# Antibody Fv variants against a polycystin-1-related WSC domain

The target is the WSC domain of a polycystin-1-related protein from Acropora millepora.

Target sequence: VPWLVGCYRYDFDSSIEVSYHLDHAEPFSCVRLCASNESFRYAAVKNGRSCLCLARVEEKNRLNSSFCDVSCSEEMVNFTCGGKNVASVYSTA

Starting Fv, with heavy (HC) and light (LC) chains each numbered sequentially: VH: EVQLVQSGAEVKKPGSSVKVSCKASGGTFSSMQLSWVRQAPGQGLEWMGGIILVLDLTNYAQKFQGRVTITADESTSTAYMELSSLRSEDTAVYYCARPRFSKGHALDSWGQGTLVTVSS VL: NFMLTQPHSVSESPGKTVTISCTRSSGSDGGNSVYWYQQRPGSAPTTVIYRNTNRASGVPDRFSGSIDSSSNSASLTISGLKTEDEADYYCQSFEDETNYHVFGGGTKLTVL

Here is the predicted structure of the unmutated complex.
């Protein structure tokens, strides 16, 4: 079960290690993808469609969980998939 | 260190198909991502498609959609690229390549290349 | 979907500095990292620069990468040019909307 770390404001700059498009972004697939490489400790889902693999997060960018208001797919109703310019960050551990 | 070893050169007739193999060693195959890139004589590099093995997710460049099929066999640690309806323009060296996590999306390991010649 | 444009060829004398540009077409949200490869005849490409500015292992420090976000471009700069630097150079990015690898057309570097 994916473990939510928090909701983070995330700028599109060079701090993203690796990003991917997933047609139906969801935390299980994003965590599996990012965990396939030991260097990524976090999997971030944003806009319900992007999966970002991160080595670290910046705590200064943490936001109230209400900003991550995009639901994942219908089968993932208890998980969030980020929001506009914000990401739901999950642990790969 | 992951090494990628490809199948040997092939000569094909127009209208036929070719299937090039890429055997990986030195890593965990199921966690790999593999891309296929071709290069016609005297021309640049052209990405054809790839596979994300942990998700069994294939993706093809629009130019090759409908003609290319990328598959993998985990029991032999081998990926395959099949290109159908060959034409003379498909004469090229075909590479498999993979990224490494520490280098983002850089295609950091490359196979030796497979020359496919399409002639009548 | 975006394209990467490189000059077809560049040339310069040994000991001098050359810069190879890589310009991204409009139509993406920006922020995609740029990667650089060197390819000698008969060989597969090898990574020179990854994630805009990082040199790959074994690459001399006379190779450097840079980006200019305002012009949506990246550059590979080779200082102290040597005859063994004569090769084809490609830039590449990954488009996260499509999961495509996008290559520039390549630049032939001649050292005269």
């Amino acid at each position: 079960v994916p473990w939510l770390v928090g909701c983070y404001r995330y700028d599109f700059d060079s701090s993203i290690e690796v990003s991917y498009h997933l047609d139906h972004a969801e935390p299980f697939s994003c965590v599996r993808l990012c965990a396939s490489n030991e260097s990524f400790r976090y999997a971030a889902v944003k806009n319900g469609r992007s999966c970002l693999c991160l080595a670290r997060v910046e705590e200064k960018n943490r936001l109230n969980s209400s900003f991550c208001d995009v639901s994942c797919s219908e089968e993932m109703v208890n998980f969030t998939c980020g929001g506009k310019n914000v990401a739901s960050v999950y642990s790969t551990a | 260190e992951v090494q990628l070893v490809q199948s040997g050169a092939e000569v094909k007739k127009p209208g036929s198909s070719v299937k090039v193999s890429c055997k990986a060693s030195g890593g965990t195959f199921s966690s790999m991502q593999l891309s296929w890139v071709r290069q016609a004589p005297g021309q640049g590099l052209e990405w054809m498609g790839g596979i994300i093995l942990v998700l069994d997710l294939t993706n093809y460049a629009q130019k090759f959609q409908g003609r290319v099929t990328i598959t993998a066999d985990e029991s032999t640690s081998t990926a395959y690229m099949e290109l159908s309806s060959l034409r003379s323009e498909d004469t090229a060296v075909y590479y498999c390549a993979r990224p490494r996590f520490s280098k983002g999306h850089a295609l950091d390991s490359w196979g030796q290349g497979t020359l496919v010649t399409v002639s009548s | 979907n975006f394209m990467l444009t490189q000059p077809h060829s560049v040339s310069e004398s040994p000991g001098k500095t050359v810069t190879i540009s890589c310009t991204r077409s409009s139509g993406s949200d920006g922020g995609n990292s740029v990667y650089w490869y060197q390819q000698r005849p008969g060989s597969a490409p090898t990574t020179v620069i990854y994630r805009n500015t990082n040199r790959a292992s074994g690459v001399p420090d006379r190779f450097s990468g840079s980006i200019d976000s305002s012009s949506n471009s990246a550059s590979l700069t080779i200082s102290g040019l040597k005859t063994e630097d004569e090769a084809d150079y490609y830039c590449q990015s990954f488009e996260d909307e499509t999961n495509y690898h996008v290559f520039g057309g390549g630049t032939k570097l001649t050292v005269l």

All structures here are computed, so every effect on binding is a prediction, not a measurement.

## Trial 1

Under HC Q33→I, HC F101→M and LC E95→D, predicted affinity for the target rises sharply over that of the starting design. In CDR-H1, I33 gives up glutamine's hydrogen bond to target Y20 but still rests against that residue. In CDR-H3, M101 keeps the contact with target F40 and trades polar N37 for nonpolar V18. LC position 95 has no stable contact in either form.

A flexible methionine may fit this hydrophobic patch better than a rigid ring, though the gain cannot be assigned to any one mutation. All three carry forward as the baseline.

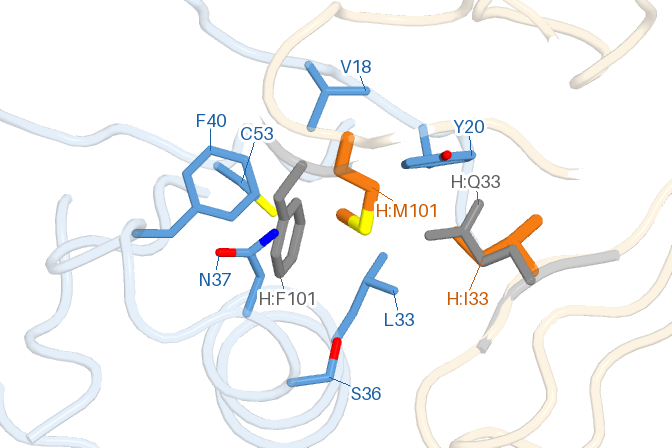
HC F101→M and HC Q33→I near target V18, Y20, N37 and F40, with old side chains gray, new ones orange and target residues blue. The close-ups each come from a single predicted structure, whose polar contacts are dashed; the text counts only contacts that most of the models share.

## Trial 2

Predicted binding under HC P99→I, HC H105→F and LC N32→S is impaired. In CDR-H3, H105 lies against target V18 and Y20 and hydrogen-bonds to the S19 backbone. Phenylalanine covers the same strand but has no polar atom to make that bond, a plausible source of the loss. HC position 99 only grazes target Y20 either way, and LC position 32 stays out of steady contact. Elsewhere, a few contacts form, while HC I33 loses its hold on target Y20. The baseline stands.

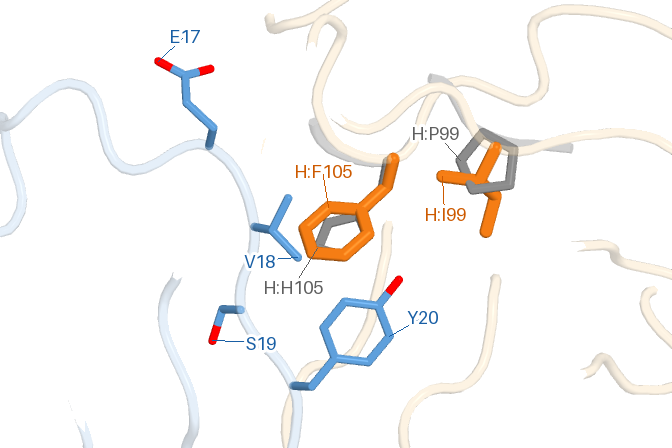
HC H105→F and HC P99→I beside target V18, S19 and Y20.

## Trial 3

With LC G30→V, LC N32→W and LC N99→F, the modelled interface is far worse than the baseline's. In CDR-L3, N99 hydrogen-bonds to the backbone of target H21, whereas F99 only leans on Y20 and H21. In CDR-L1, V30 reaches target F12 and W32 finds no lasting partner.

HC H105 also loses its bond to target S19, and LC F94 comes off target Y20. The added hydrophobic contact seems a poor exchange for two backbone hydrogen bonds. None of the mutations is kept.

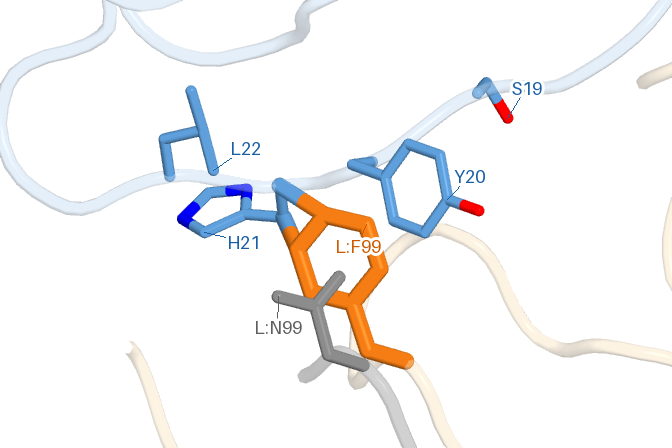
LC N99→F with target S19, Y20, H21 and L22.

## Trial 4

The expected effect of HC S31→K, HC I33→E and HC M101→R is to weaken binding. In CDR-H1, K31 touches target S36 as serine does, and E33 adds a hydrogen bond to target Y20. R101 bonds to target Y20 and S36 and stays against F40, but lacks methionine's contact with V18.

The new bonds may not repay the cost of stripping water from charged groups beside a largely hydrophobic patch. The baseline is unchanged.

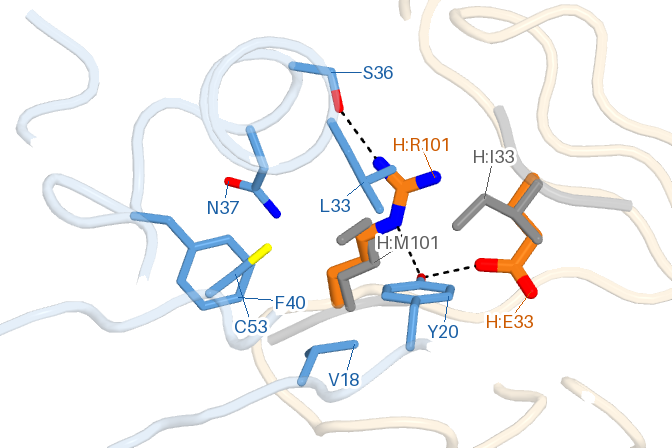
HC M101→R and HC I33→E near target V18, Y20, S36 and F40.

## Trial 5

On this prediction, HC I52→M, HC G104→L and LC F94→L would make binding much weaker. In the baseline, HC I52 in CDR-H2 and LC F94 in CDR-L3 both press on target Y20, while HC G104 in CDR-H3 skims target E17 and V18.

The variant cannot be placed reliably on the target, so there are no new contacts to read. Altering two partners of Y20 could be responsible, as could adding bulk at the glycine. The mutations are dropped.

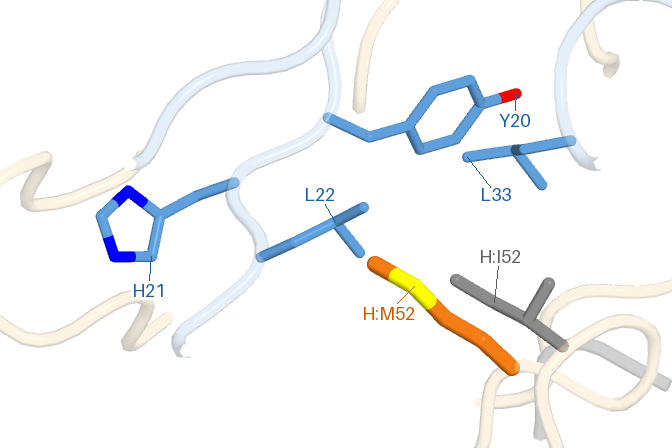
HC I52→M with target Y20, H21, L22 and L33.

## Trial 6

Under HC V54→E, computed affinity holds about steady. In CDR-H2, valine sits against R32 and L33 of the target helix. Glutamate retains the backbone hydrogen bond to R32 and adds a salt bridge with it, but no longer touches L33. The charge pair and the lost nonpolar contact may roughly cancel. The baseline keeps V54.

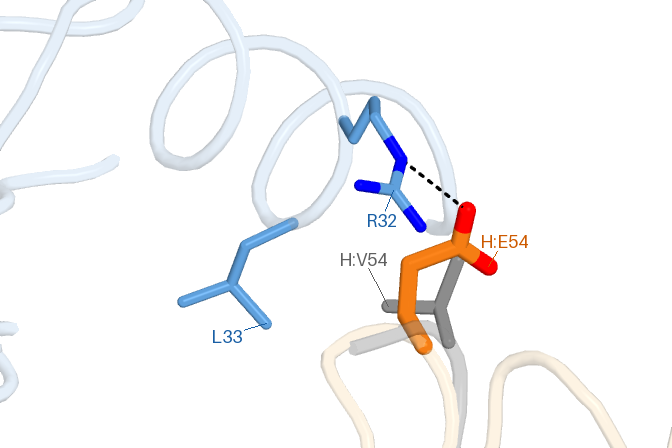
HC V54→E beside target R32 and L33.

## Trial 7

Binding under HC H105→N is predicted to be impaired. Asparagine hydrogen-bonds to target Y20, but gives up histidine's bond to the S19 backbone and its packing against V18 and Y20. HC I52 also parts from target Y20, and a new backbone bond between HC G104 and target E17 does not make up the difference.

This single mutation shows that position 105 matters. Read with trial 2, it suggests that histidine suits the site by offering both a ring and a hydrogen-bonding group. H105 stays.

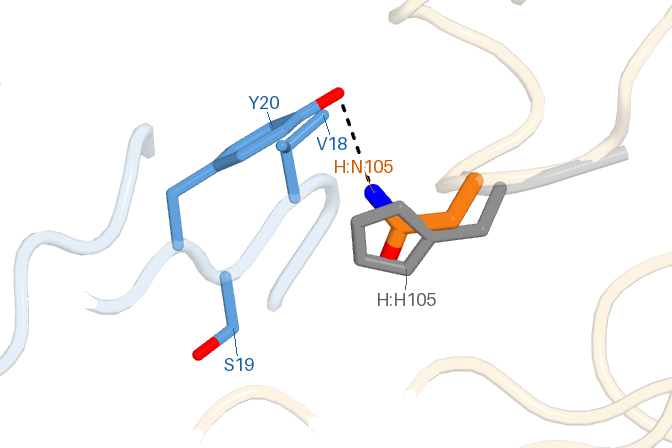
HC H105→N with target V18, S19 and Y20.

## Trial 8

For HC G104→L with LC N99→T, the predicted interface ranks far below the baseline's. No dependable binding pose emerges, so contacts cannot explain the result.

Trial 5 shares both G104→L and this behavior, which suggests that CDR-H3 needs glycine's small size or backbone freedom near target E17 and V18. That mutation is not isolated, however, and threonine could also disrupt the bond from LC N99 to target H21. Neither is kept.

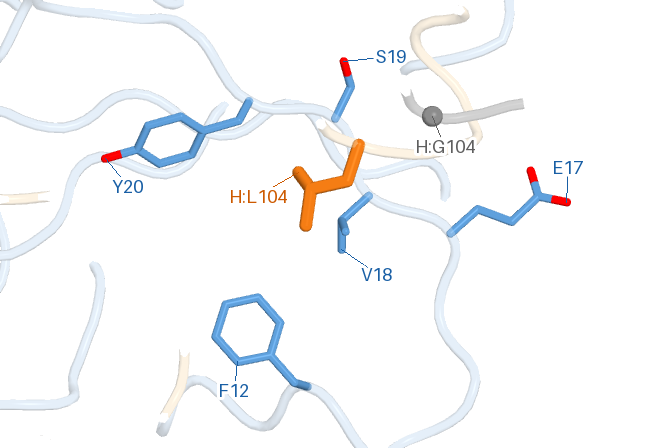
HC G104→L near target F12, E17, V18 and Y20.

## Trial 9

What HC H105→E and LC N99→Y do to modelled binding is weaken it greatly. E105 hydrogen-bonds to target S19 and H21 but leaves V18 and Y20. Y99 lies against target H21 and R49 without asparagine's backbone bond.

The Fv shifts, taking HC I52 and LC F94 off target Y20 and HC M101 off target V18. The original pair may therefore help align the antibody along the target strand. The baseline remains.

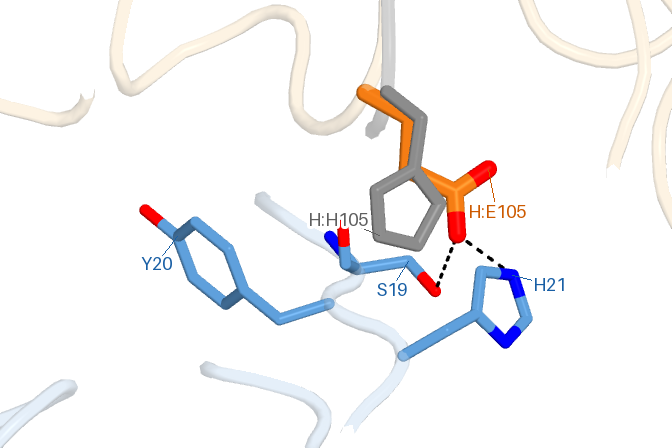
HC H105→E near target S19, Y20 and H21, with the old binder overlaid on the new pose.

## Trial 10

On this prediction, HC P99→I, LC N32→S and LC F94→Y would probably make binding weaker. I99 still only brushes target Y20, and S32 has no steady partner. Y94 leaves target Y20 for glancing contact with H21 and L22.

The pose moves, and the losses include HC I52 against target Y20 and the bond from HC H105 to target S19. Tyrosine's hydroxyl may be hard to accommodate, but the other two mutations also appear in the unfavorable trial 2. All three are set aside.

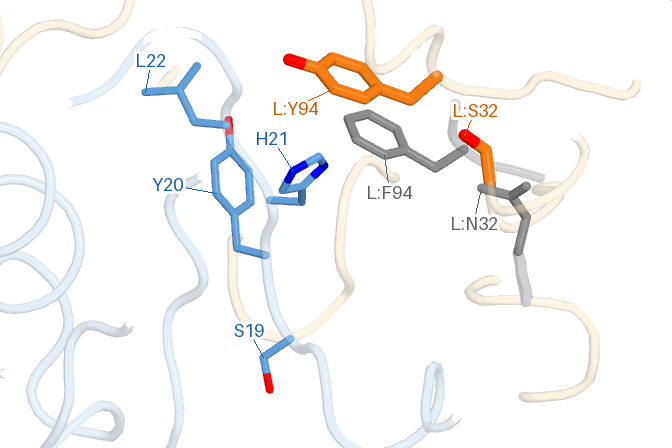
LC F94→Y and LC N32→S with target Y20, H21 and L22.

## Trial 11

Under HC S31→K and HC P99→V, predicted affinity goes up. Lysine meets target S36 just as serine does, and valine, like proline, is at the edge of contact with target Y20. The one addition is indirect: HC M101 now reaches target L33.

Replacing proline might let CDR-H3 settle differently, but the contacts do not say which mutation helps, and both variants with the similar isoleucine at 99 fare less well. The pair enters the baseline.

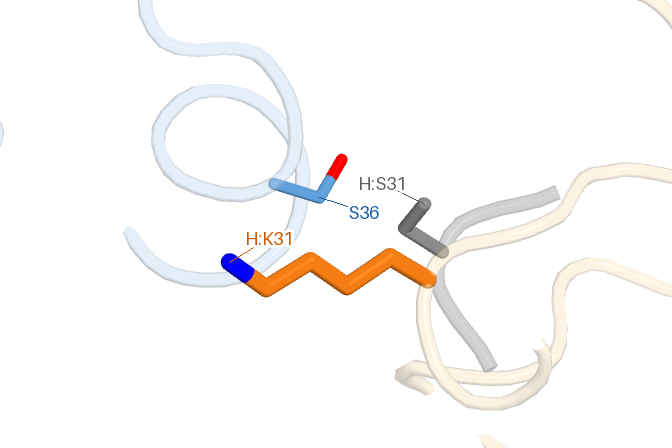
HC S31→K beside target S36.

## Trial 12

Computed binding under HC I33→E, LC D29→I and LC G31→D is essentially preserved. In this baseline I33 only grazes target Y20 and L33, while glutamate lies against Y20 and hydrogen-bonds to it. Neither CDR-L1 position engages the target steadily, before or after. Target L33 gains HC L55 as a partner and loses HC M101.

Glutamate thus seems tolerable at HC 33, which makes HC M101→R the likelier liability in trial 4. The baseline does not change.

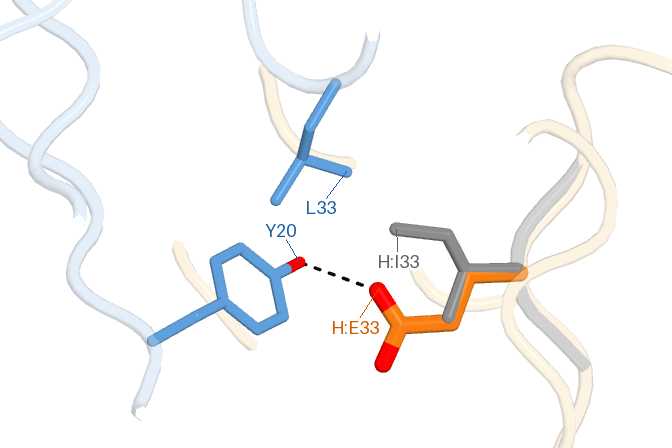
HC I33→E with target Y20 and L33.

## Trial 13

With HC R100→D, the predicted interface is better than the baseline's. This CDR-H3 arginine has no stable target contact, and aspartate only just reaches target N37. The gain belongs to this mutation, but so faint a contact does not explain it. A shorter, negative side chain may improve the local charge balance or the loop's shape. D100 carries forward.

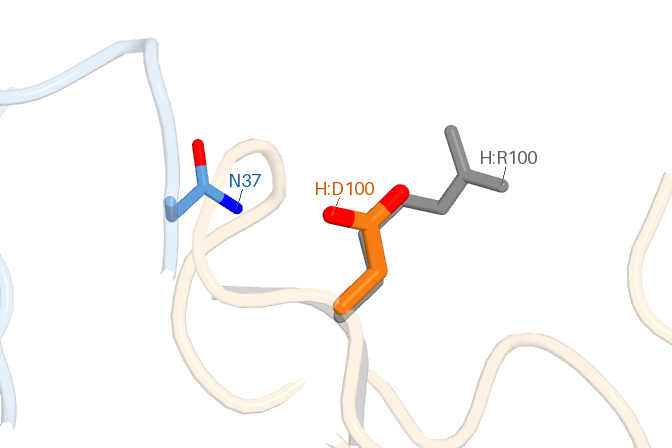
HC R100→D near target N37.

## Trial 14

LC D96→E is expected to leave binding about as it is. In CDR-L3, aspartate touches target S19 and hydrogen-bonds to it; the longer glutamate keeps the contact without the bond. Elsewhere, HC I33 settles against target Y20 and HC V54 loses its packing with target R32. The aspartate's bond appears dispensable, or else is compensated. The baseline retains D96.

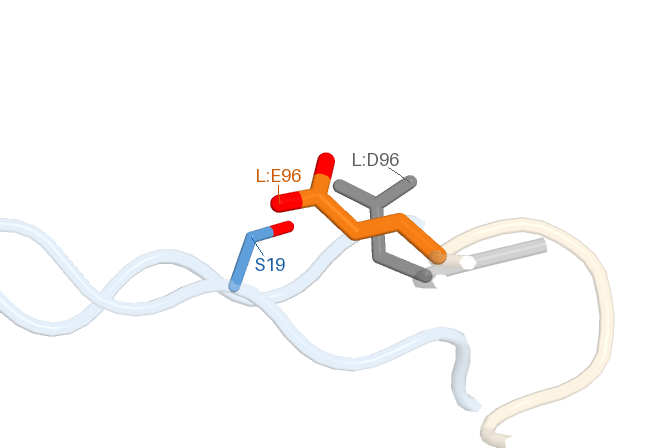
LC D96→E beside target S19.

## The final design and what the target wants

The best design is that of trial 13, predicted to bind far better than the start. It carries HC S31→K, Q33→I, P99→V, R100→D and F101→M, together with LC E95→D.

Final sequence: VH: EVQLVQSGAEVKKPGSSVKVSCKASGGTFSKMILSWVRQAPGQGLEWMGGIILVLDLTNYAQKFQGRVTITADESTSTAYMELSSLRSEDTAVYYCARVDMSKGHALDSWGQGTLVTVSS VL: NFMLTQPHSVSESPGKTVTISCTRSSGSDGGNSVYWYQQRPGSAPTTVIYRNTNRASGVPDRFSGSIDSSSNSASLTISGLKTEDEADYYCQSFDDETNYHVFGGGTKLTVL

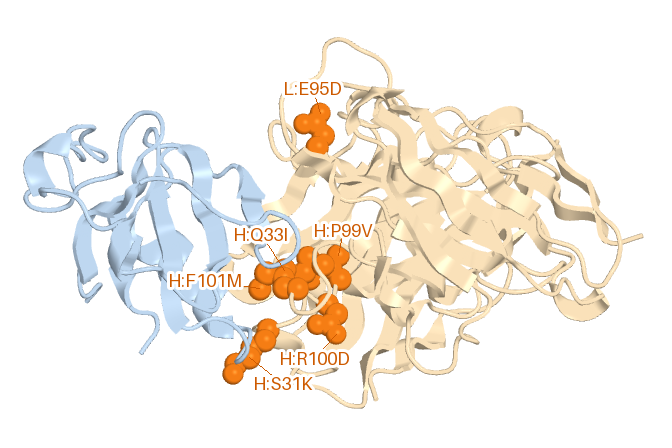
The whole final complex, with the target pale blue, the binder pale orange and side chains that differ from the start as orange spheres.

The predictions favor a binder that surrounds target Y20 with nonpolar and ring side chains, here HC I52, M101 and H105 and LC F94. At HC 101, a flexible hydrophobic residue appears well suited to spanning target V18, Y20, L33 and F40. They also favor two hydrogen bonds to the target backbone, from histidine at HC 105 to S19 and from asparagine at LC 99 to H21.

Around this core, HC K31, V54 and L55 cover the target helix, LC R51 bonds to the backbone of target S15, and LC D96 meets target S19. Glutamate is tolerated at HC 33, HC 54 and LC 96 without clear benefit. Positions with little contact also count: aspartate is preferred over arginine at HC 100.

The predictions argue against replacing HC H105. With less certainty, because the mutations come in groups, they also disfavor bulk at HC 104, arginine at HC 101, aromatic residues at LC 99 and changes to LC F94. In these models, extra contacts elsewhere do not compensate for losing the backbone bonds or the packing around target Y20.